Side-chain requirements of a nanobody directed at a bacterial DUF551 protein

The surface covered by the nanobody lay across several strands and adjoining loops of a bacterial DUF551 domain-containing protein, and it mixed hydrophobic side chains, acidic groups and exposed backbone. All structures and binding effects described here were predicted by computation, and none was measured.

Target sequence: MTDWQSMETAPRDGTAIQAEIPGHGSDNIIAWMSGFADINGDDCSCWVFVEDQEPPSCWTDGVCWERNEDGERSVQPTRWKPLN

Starting nanobody: QVQLVESGGGLVQAGGSLRLSCAASGSVGSIKVAGWYRQAPGKQRELVAVIYSRGRTEYADSVEGRSTISSDNAKNTVYLQLSSLKPEDTAVYYCNANLIDLSGGITLEEYWGQGTQVTVSS

Modelled complex:
């Protein structure tokens, strides 16, 4: 049985993790996407769903934007554990 | 290992059209974000179009209305349709993708293609 860890220890190298998202359960499989630029040329780094799961509605395009399409911060994952 | 392979470039007259393809090969799960960039001689590489895994697209102002980015998830392939081509569209076009690599676990990785030349003659 693997204990949950705070997001401070979550890998940000692209390794997929299982994460708890408030209001969205704990079976979320996400990974850190880093270094891509949006159309405006701003560098982005954020959590994104790995599996074909329905993301929280505030995660525009399945991405945990700091500012989503409504100008609000996406709900953040709160804890994680390794897959398997 | 995952590779992105571009095709579809070439020489075309102004006003013409081309369809660029970018196929991901190897142990690929899904493409999360993909885009096309271009670099003309003496200029910096610029983002042309982006497609997200859930279908939303974004375009640079310079090509909006003249380009369409799309994906075929079953083939792990991303397309860029260019129409009403102008000489200023002449560049090497690169595809970029952030995708799930299944070869050594489940990881989100960034890949670049080798580039395909588009030349628009007047």
């Amino acid at each position: 049985m693997t204990d949950w860890q705070s997001m401070e220890t979550a890998p940000r190298d692209g390794t997929a993790i299982q994460a708890e998202i408030p209001g969205h359960g704990s079976d979320n499989i996400i990974a850190w996407m880093s270094g891509f630029a949006d159309i405006n040329g701003d560098d982005c780094s954020c959590w994104v769903f790995v599996e074909d799961q329905e993301p929280p509605s505030c995660w525009t395009d399945g991405v945990c934007w700091e500012r989503n399409e409504d100008g609000e911060r996406s709900v953040q994952p709160t804890r994680w554990k390794p897959l398997n | 290992q995952v590779q992105l392979v571009e095709s579809g470039g070439g020489l075309v007259q102004a006003g013409g059209s081309l369809r660029l393809s970018c196929a991901a090969s190897g142990s690929v799960g899904s493409i999360k974000v993909a885009g096309w960039y271009r670099q003309a001689p003496g200029k910096q590489r610029e983002l042309v179009a982006v497609i997200y895994s859930r279908g939303r697209t974004e375009y640079a102002d310079s090509v909006e209305g003249r380009s369409t980015i799309s994906s075929d998830n079953a083939k792990n392939t991303v397309y860029l349709q260019l129409s009403s081509l102008k000489p200023e569209d002449t560049a090497v076009y690169y595809c970029n993708a952030n995708l799930i690599d299944l070869s050594g676990g489940i990881t989100l990785e960034e890949y670049w293609g080798q580039g395909t030349q588009v030349t628009v003659s007047s």

Residues were numbered sequentially along each chain, without an antibody numbering scheme. Each mutant was made from the best design so far and compared with it.

For the binder carrying serine in place of Tyr59 and tyrosine in place of Asn98, predicted association was favored over that of the starting design. In CDR3, Asn98 had rested against target Met33. Tyr98 kept that contact, reached target Phe36 and hydrogen-bonded to the backbone of Ser34 and Phe36, while binder Val50 also settled against Phe36. Position 59, in CDR2, only grazed target Ile39 with either residue, so the new ring seemed the likelier source of the gain. Both swaps were carried forward.

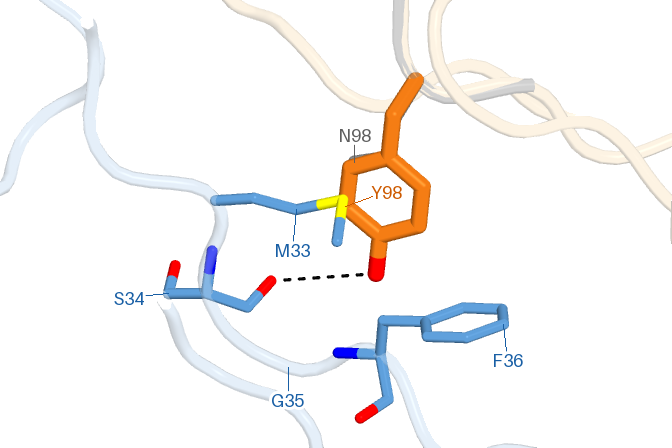
Tyrosine (orange) in place of binder Asn98 (gray), with target Met33, Ser34, Gly35 and Phe36 in blue. Only one of the repeated predictions is pictured each time, with dashes for its possible hydrogen bonds; the text follows the consensus of the predictions, so the two can differ.

The model suggested that phenylalanine in place of Tyr52, with glycine in place of Thr107, greatly hindered recognition. In CDR2, Phe52 preserved the tyrosine's contacts with target Phe36, Asp61 and Trp65. In CDR3, Gly107 gave up most of the threonine's contact with target Gly14, and hydrogen bonds from binder Ile106 and Lys32 to the backbone of target Ala16 and Phe49, respectively, disappeared. A loop loosened by glycine was a plausible cause, and the mutant was discarded.

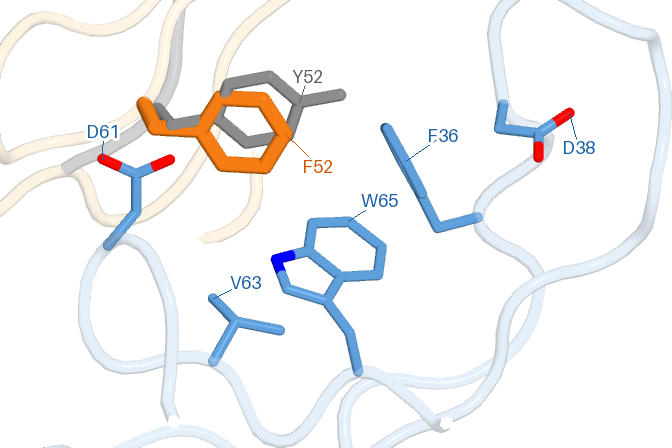
Phenylalanine in place of binder Tyr52, beside target Phe36, Asp61 and Trp65.

Once alanine was introduced in place of Ser59 and phenylalanine in place of Tyr98, predicted binding became neither tighter nor weaker. Ala59 remained at the fringe of target Ile39. Phe98 lost the hydrogen bonds to the target backbone but still lay against Met33 and Phe36, which suggested that the ring mattered more than its hydroxyl. Ser59 and Tyr98 were retained.

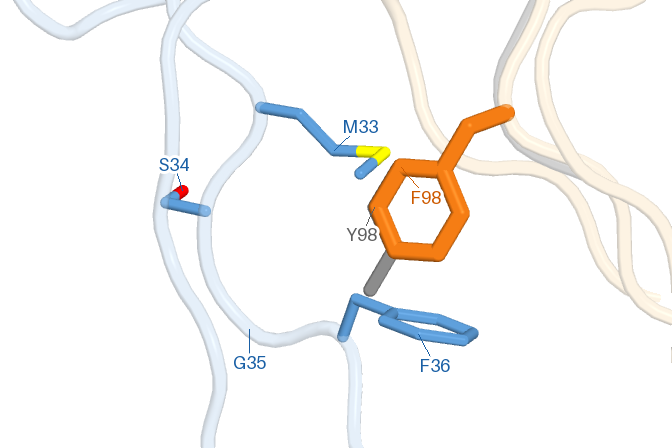
Phenylalanine in place of binder Tyr98, beside target Met33 to Phe36.

The computed verdict on isoleucine in place of Arg56 and valine in place of Tyr98 was sharply reduced binding. Ile56, in CDR2, still touched target Asp61 but could not form the arginine's salt bridge, and the short Val98 reached only target Met33. Binder Lys32 also lost its hydrogen bond to target Val50, and binder Thr107 its contact with Gly14. Either swap could have contributed, and neither was kept.

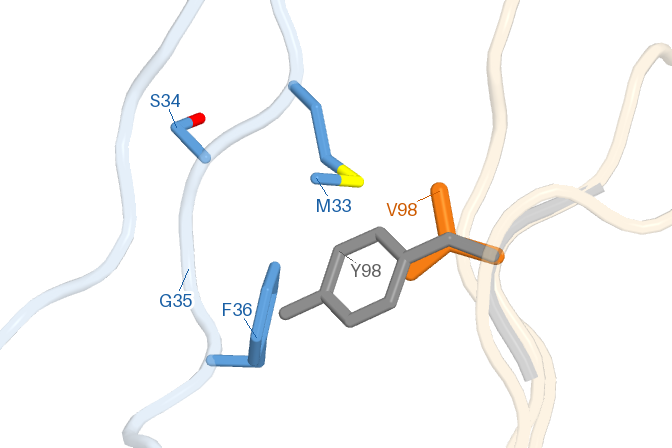
Valine in place of binder Tyr98, beside target Met33 to Phe36.

With proline in place of Thr107 and threonine in place of Leu108, modelled binding worsened greatly. Thr107 had leaned on target Gly14, while Leu108 had formed a backbone hydrogen bond with that glycine and covered target Ala31 and Met33. The mutant could not be placed reliably on the target, so its contacts were unknown, and it was set aside. Proline may have distorted this part of CDR3, or threonine may have offered too little hydrophobic surface.

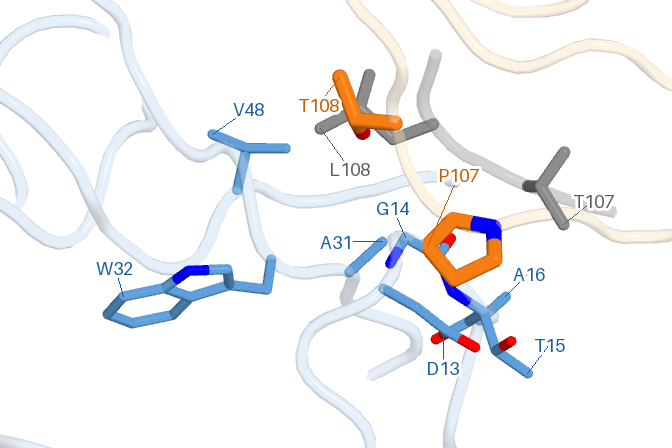
Proline and threonine in place of binder Thr107 and Leu108, laid onto the earlier design's pose near target Gly14, Ala16 and Ala31.

With lysine in place of Arg56 and alanine in place of Ile100, the nanobody was expected to bind less well. Lys56 stayed against target Asp61 without the salt bridge, and Ala100, in CDR3, lost the isoleucine's hold on target Val50. Binder Lys32 also lost its hydrogen bond to that valine. New interactions, from binder Ser53 to the backbone of target Asp61 and from binder Leu108 to target Val50, apparently did not compensate, and the swaps were dropped.

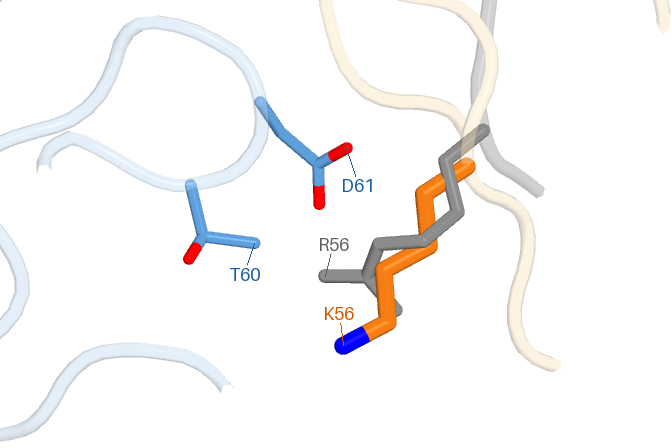
Lysine in place of binder Arg56, beside target Thr60 and Asp61.

For the binder carrying threonine in place of Val50 and tyrosine in place of Ser59, predicted association was on par with the best design so far. Threonine, similar in shape to valine, maintained this CDR2 contact with target Phe36, and Tyr59 merely brushed target Ile39, as serine had. The mutant was not adopted, but its tolerance of the original Tyr59 supported position 98 as the source of the earlier gain.

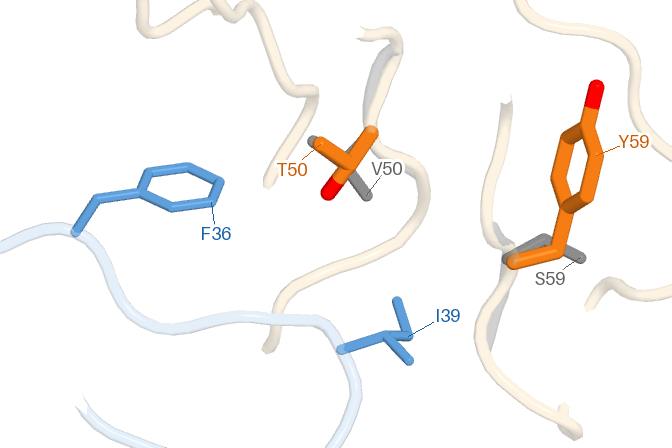
Threonine and tyrosine in place of binder Val50 and Ser59, with target Phe36 and Ile39.

The model suggested that glutamate in place of Tyr52, with lysine in place of Tyr98, severely hindered recognition. Where Tyr52 had met target Phe36, Asp61 and Trp65, Glu52 brought a negative charge close to that of Asp61. Lys98 retained only target Met33. Binder Arg54 lost its salt bridge to target Glu54, and binder Leu108 its contact with Ala31. Repulsion and the removal of two rings probably acted together, and both tyrosines were retained.

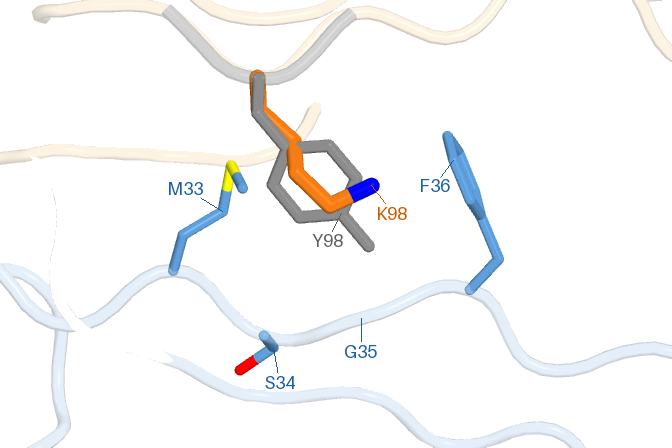
Lysine in place of binder Tyr98, beside target Met33 to Phe36.

Once alanine was introduced in place of Val33 and valine in place of Tyr98, the nanobody became a far weaker binder in the prediction. Val33, in CDR1, had shared target Met33 and Phe36 with Tyr98. No dependable arrangement of the complex emerged, so it could only be inferred that shrinking both side chains left this hydrophobic patch poorly covered. Neither swap was kept.

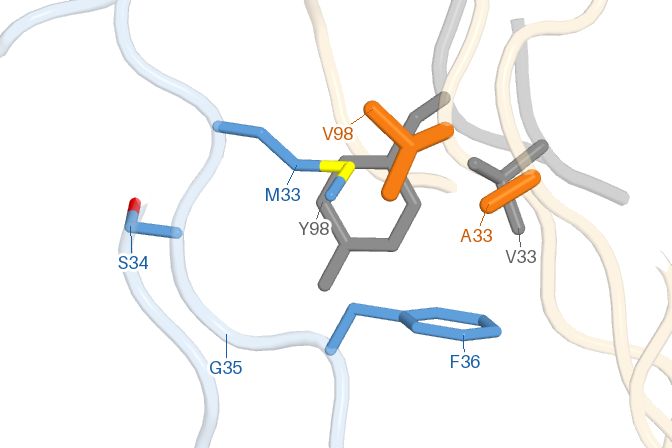
Alanine and valine in place of binder Val33 and Tyr98, beside target Met33 to Phe36.

The computed verdict on lysine in place of Arg56 and valine in place of Ile100 was essentially unchanged binding. The salt bridge to target Asp61 was again lost, as was the hydrogen bond from binder Lys32 to target Val50, but Val100 stayed in contact with that valine. This mutant differed from the earlier Lys56 mutant only at position 100, which implicated alanine, probably too short, in that decline. The best design so far stood.

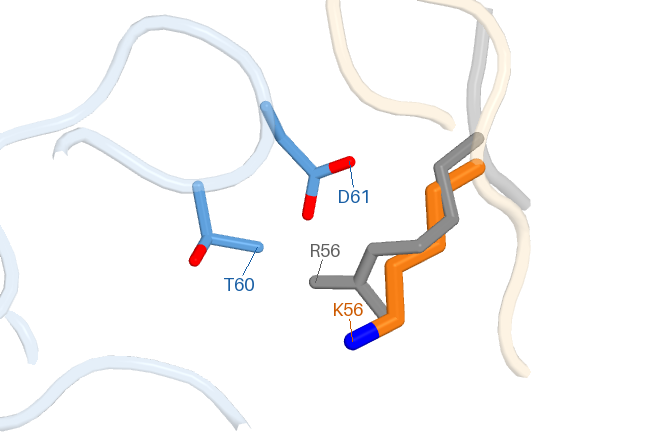
Lysine in place of binder Arg56, with target Thr60 and Asp61.

With arginine in place of Ser53 and methionine in place of Ile100, modelled binding deteriorated greatly. Ser53, in CDR2, had made only glancing contact with target Asp61, and Ile100 had rested on target Val50. The mutant's position on the target was too uncertain for contacts to explain the result. Crowding by arginine and a poorer fit of methionine were both possible, and both swaps were discarded.

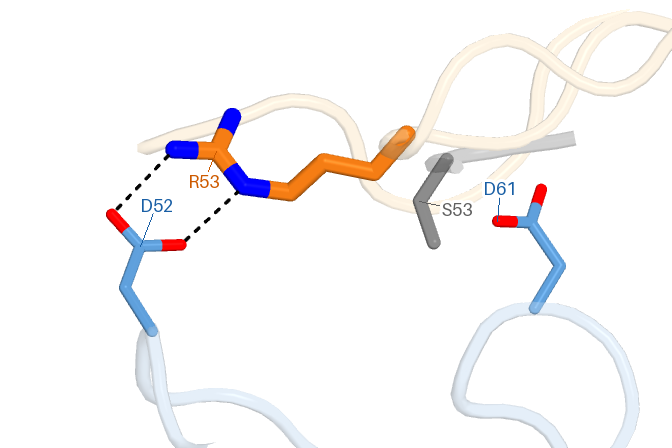
Arginine in place of binder Ser53, near target Asp52 and Asp61.

With threonine in place of Val50 and leucine in place of Tyr98, the nanobody was expected to bind much less well. Leu98 touched target Met33 and Phe36 but made no hydrogen bonds to their strand. Thr50 scarcely reached Phe36, and binder Tyr52 parted from both Phe36 and Trp65, although binder Glu58 gained a hydrogen bond to the backbone of target Ile39. Since Thr50 had been tolerated before, leucine probably substituted poorly for a flat ring. The mutant was set aside.

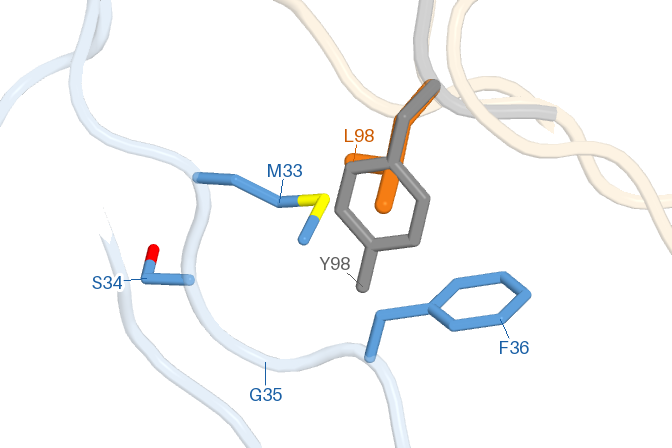
Leucine in place of binder Tyr98, beside target Met33 to Phe36.

For the binder carrying phenylalanine in place of Tyr52 and asparagine in place of Tyr98, predicted association was disfavored relative to the best design so far. Asn98 reached only target Met33. Phe52 kept target Asp61 and Trp65, but both it and binder Val50 lost Phe36. This suggested that a ring at position 98 helped neighboring side chains close around that phenylalanine. Neither swap was carried forward.

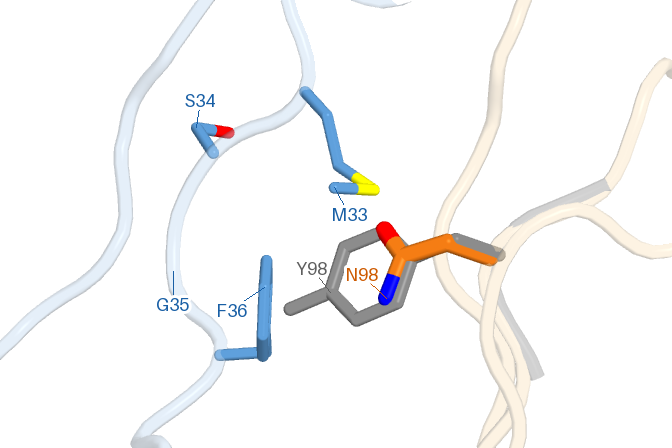
Asparagine in place of binder Tyr98, beside target Met33 to Phe36.

The model suggested that phenylalanine in place of Ser30, with proline in place of Lys32, enhanced recognition. In CDR1, Ser30 had hardly reached target Val50, whereas Phe30 spread across Val50, Glu51 and Asp52. Pro32 exchanged the lysine's contact with target Val50, and its hydrogen bonds to the Phe49 and Val50 backbone, for packing against Val48. Binder Leu108 also reached target Val50. Broader packing and perhaps a stiffer loop seemed to outweigh the lost bonds, and the two swaps, never tested apart, were adopted together.

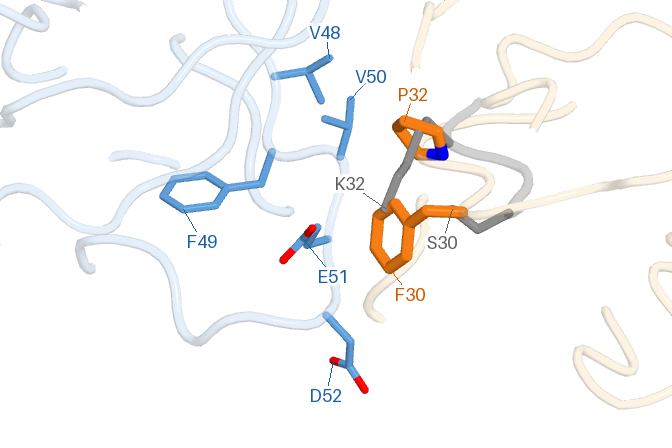
Phenylalanine and proline in place of binder Ser30 and Lys32, along target Val48 to Asp52.

Once alanine was introduced in place of Leu99 and proline in place of Ile106, predicted binding became tighter. Position 99 had no consistent contact with the target before or after. Pro106 kept the backbone hydrogen bond with target Ala16 but lost the isoleucine's packing there. The contacts therefore did not explain the gain, although the swaps may have favored the bound shape of CDR3. Both were carried forward.

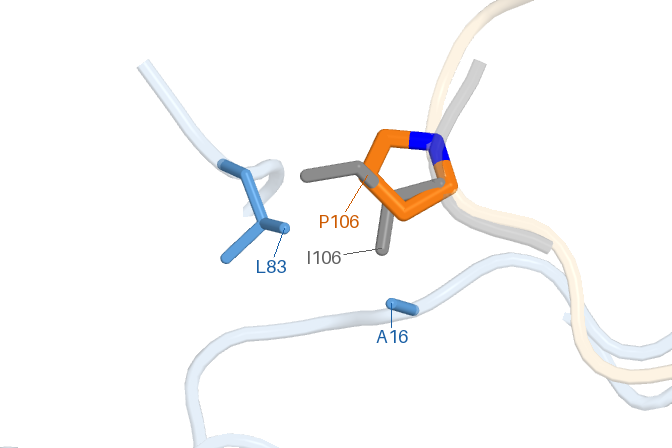
Proline in place of binder Ile106, near target Ala16 and Leu83.

The computed verdict on methionine in place of Tyr52 and tyrosine in place of Thr107 was reduced binding. Tyr52 had by then contacted target Phe36, Asp61, Val63 and Trp65, of which Met52 kept only Asp61. Tyr107 retained target Gly14 and added packing against Asp13 and a hydrogen bond to its backbone. These additions apparently failed to offset the missing ring at position 52, and the mutant was dropped.

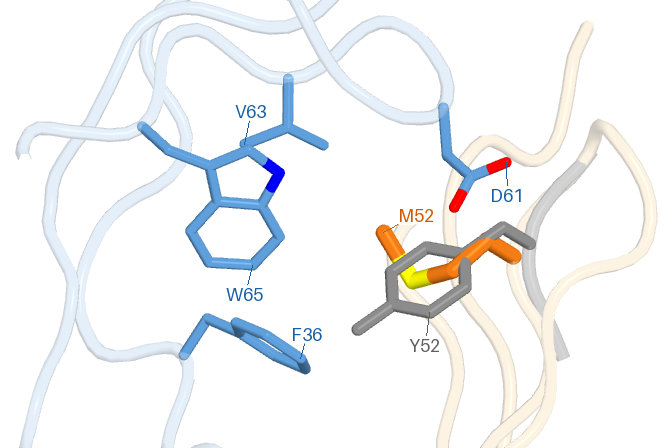
Methionine in place of binder Tyr52, with target Phe36, Asp61, Val63 and Trp65.

With phenylalanine in place of Tyr52 and tyrosine in place of Ser59, modelled binding held steady. Phe52 reproduced the tyrosine's contacts, and position 59 remained marginal to target Ile39. The hydroxyl at position 52 thus appeared dispensable, which pointed to Gly107 and Asn98 as the likelier liabilities in the earlier Phe52 mutants. Neither swap was adopted.

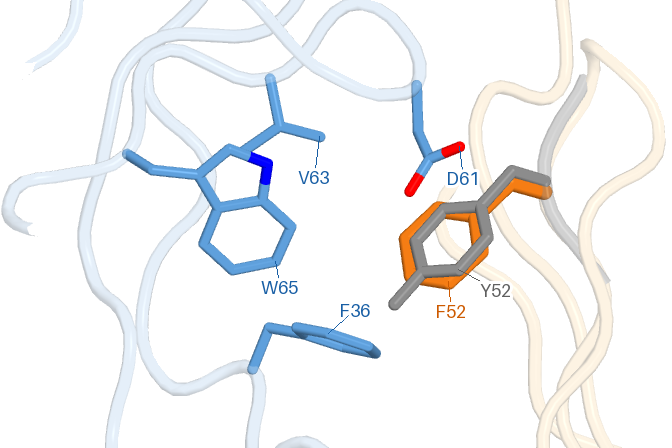
Phenylalanine in place of binder Tyr52, with target Phe36, Asp61, Val63 and Trp65.

The best design overall carried Phe30, Pro32, Ser59, Tyr98, Ala99 and Pro106. It was predicted to bind far better than the starting nanobody, and its interface was modelled with confidence.

Final sequence: QVQLVESGGGLVQAGGSLRLSCAASGSVGFIPVAGWYRQAPGKQRELVAVIYSRGRTESADSVEGRSTISSDNAKNTVYLQLSSLKPEDTAVYYCNAYAIDLSGGPTLEEYWGQGTQVTVSS

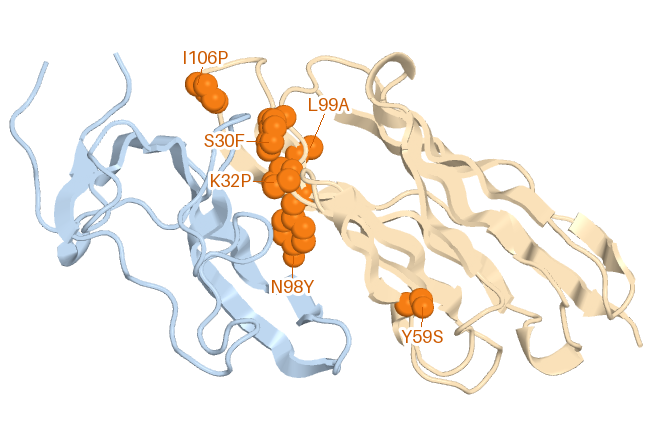
The whole final complex, with the target in pale blue, the binder in pale orange and the side chains that differ from the start as orange spheres.

Taken together, the predictions favored a binder with aromatic rings at positions 98 and 52, the former over target Met33 and Phe36 and the latter among Phe36, Asp61, Val63 and Trp65. Tyrosine or phenylalanine served at either. Binder Val33 and a valine or threonine at position 50 completed this cluster, while isoleucine or valine at position 100 covered target Val50. Around it, the predictions favored Phe30 paired with Pro32, Ala99 paired with Pro106, and retention of Thr107 and Leu108, where CDR3 ran along the backbone of target Gly14 and Ala16. Binder Arg54 and Arg56 complemented target Glu54 and Asp61, although lysine was tolerated at position 56, and position 59 mattered little. The changes to avoid, with the caution that swaps were always made in pairs, were non-aromatic residues at 52 or 98, a negative charge beside target Asp61, alanine at 100, glycine at 107, proline at 107 with threonine at 108, and arginine at 53 with methionine at 100.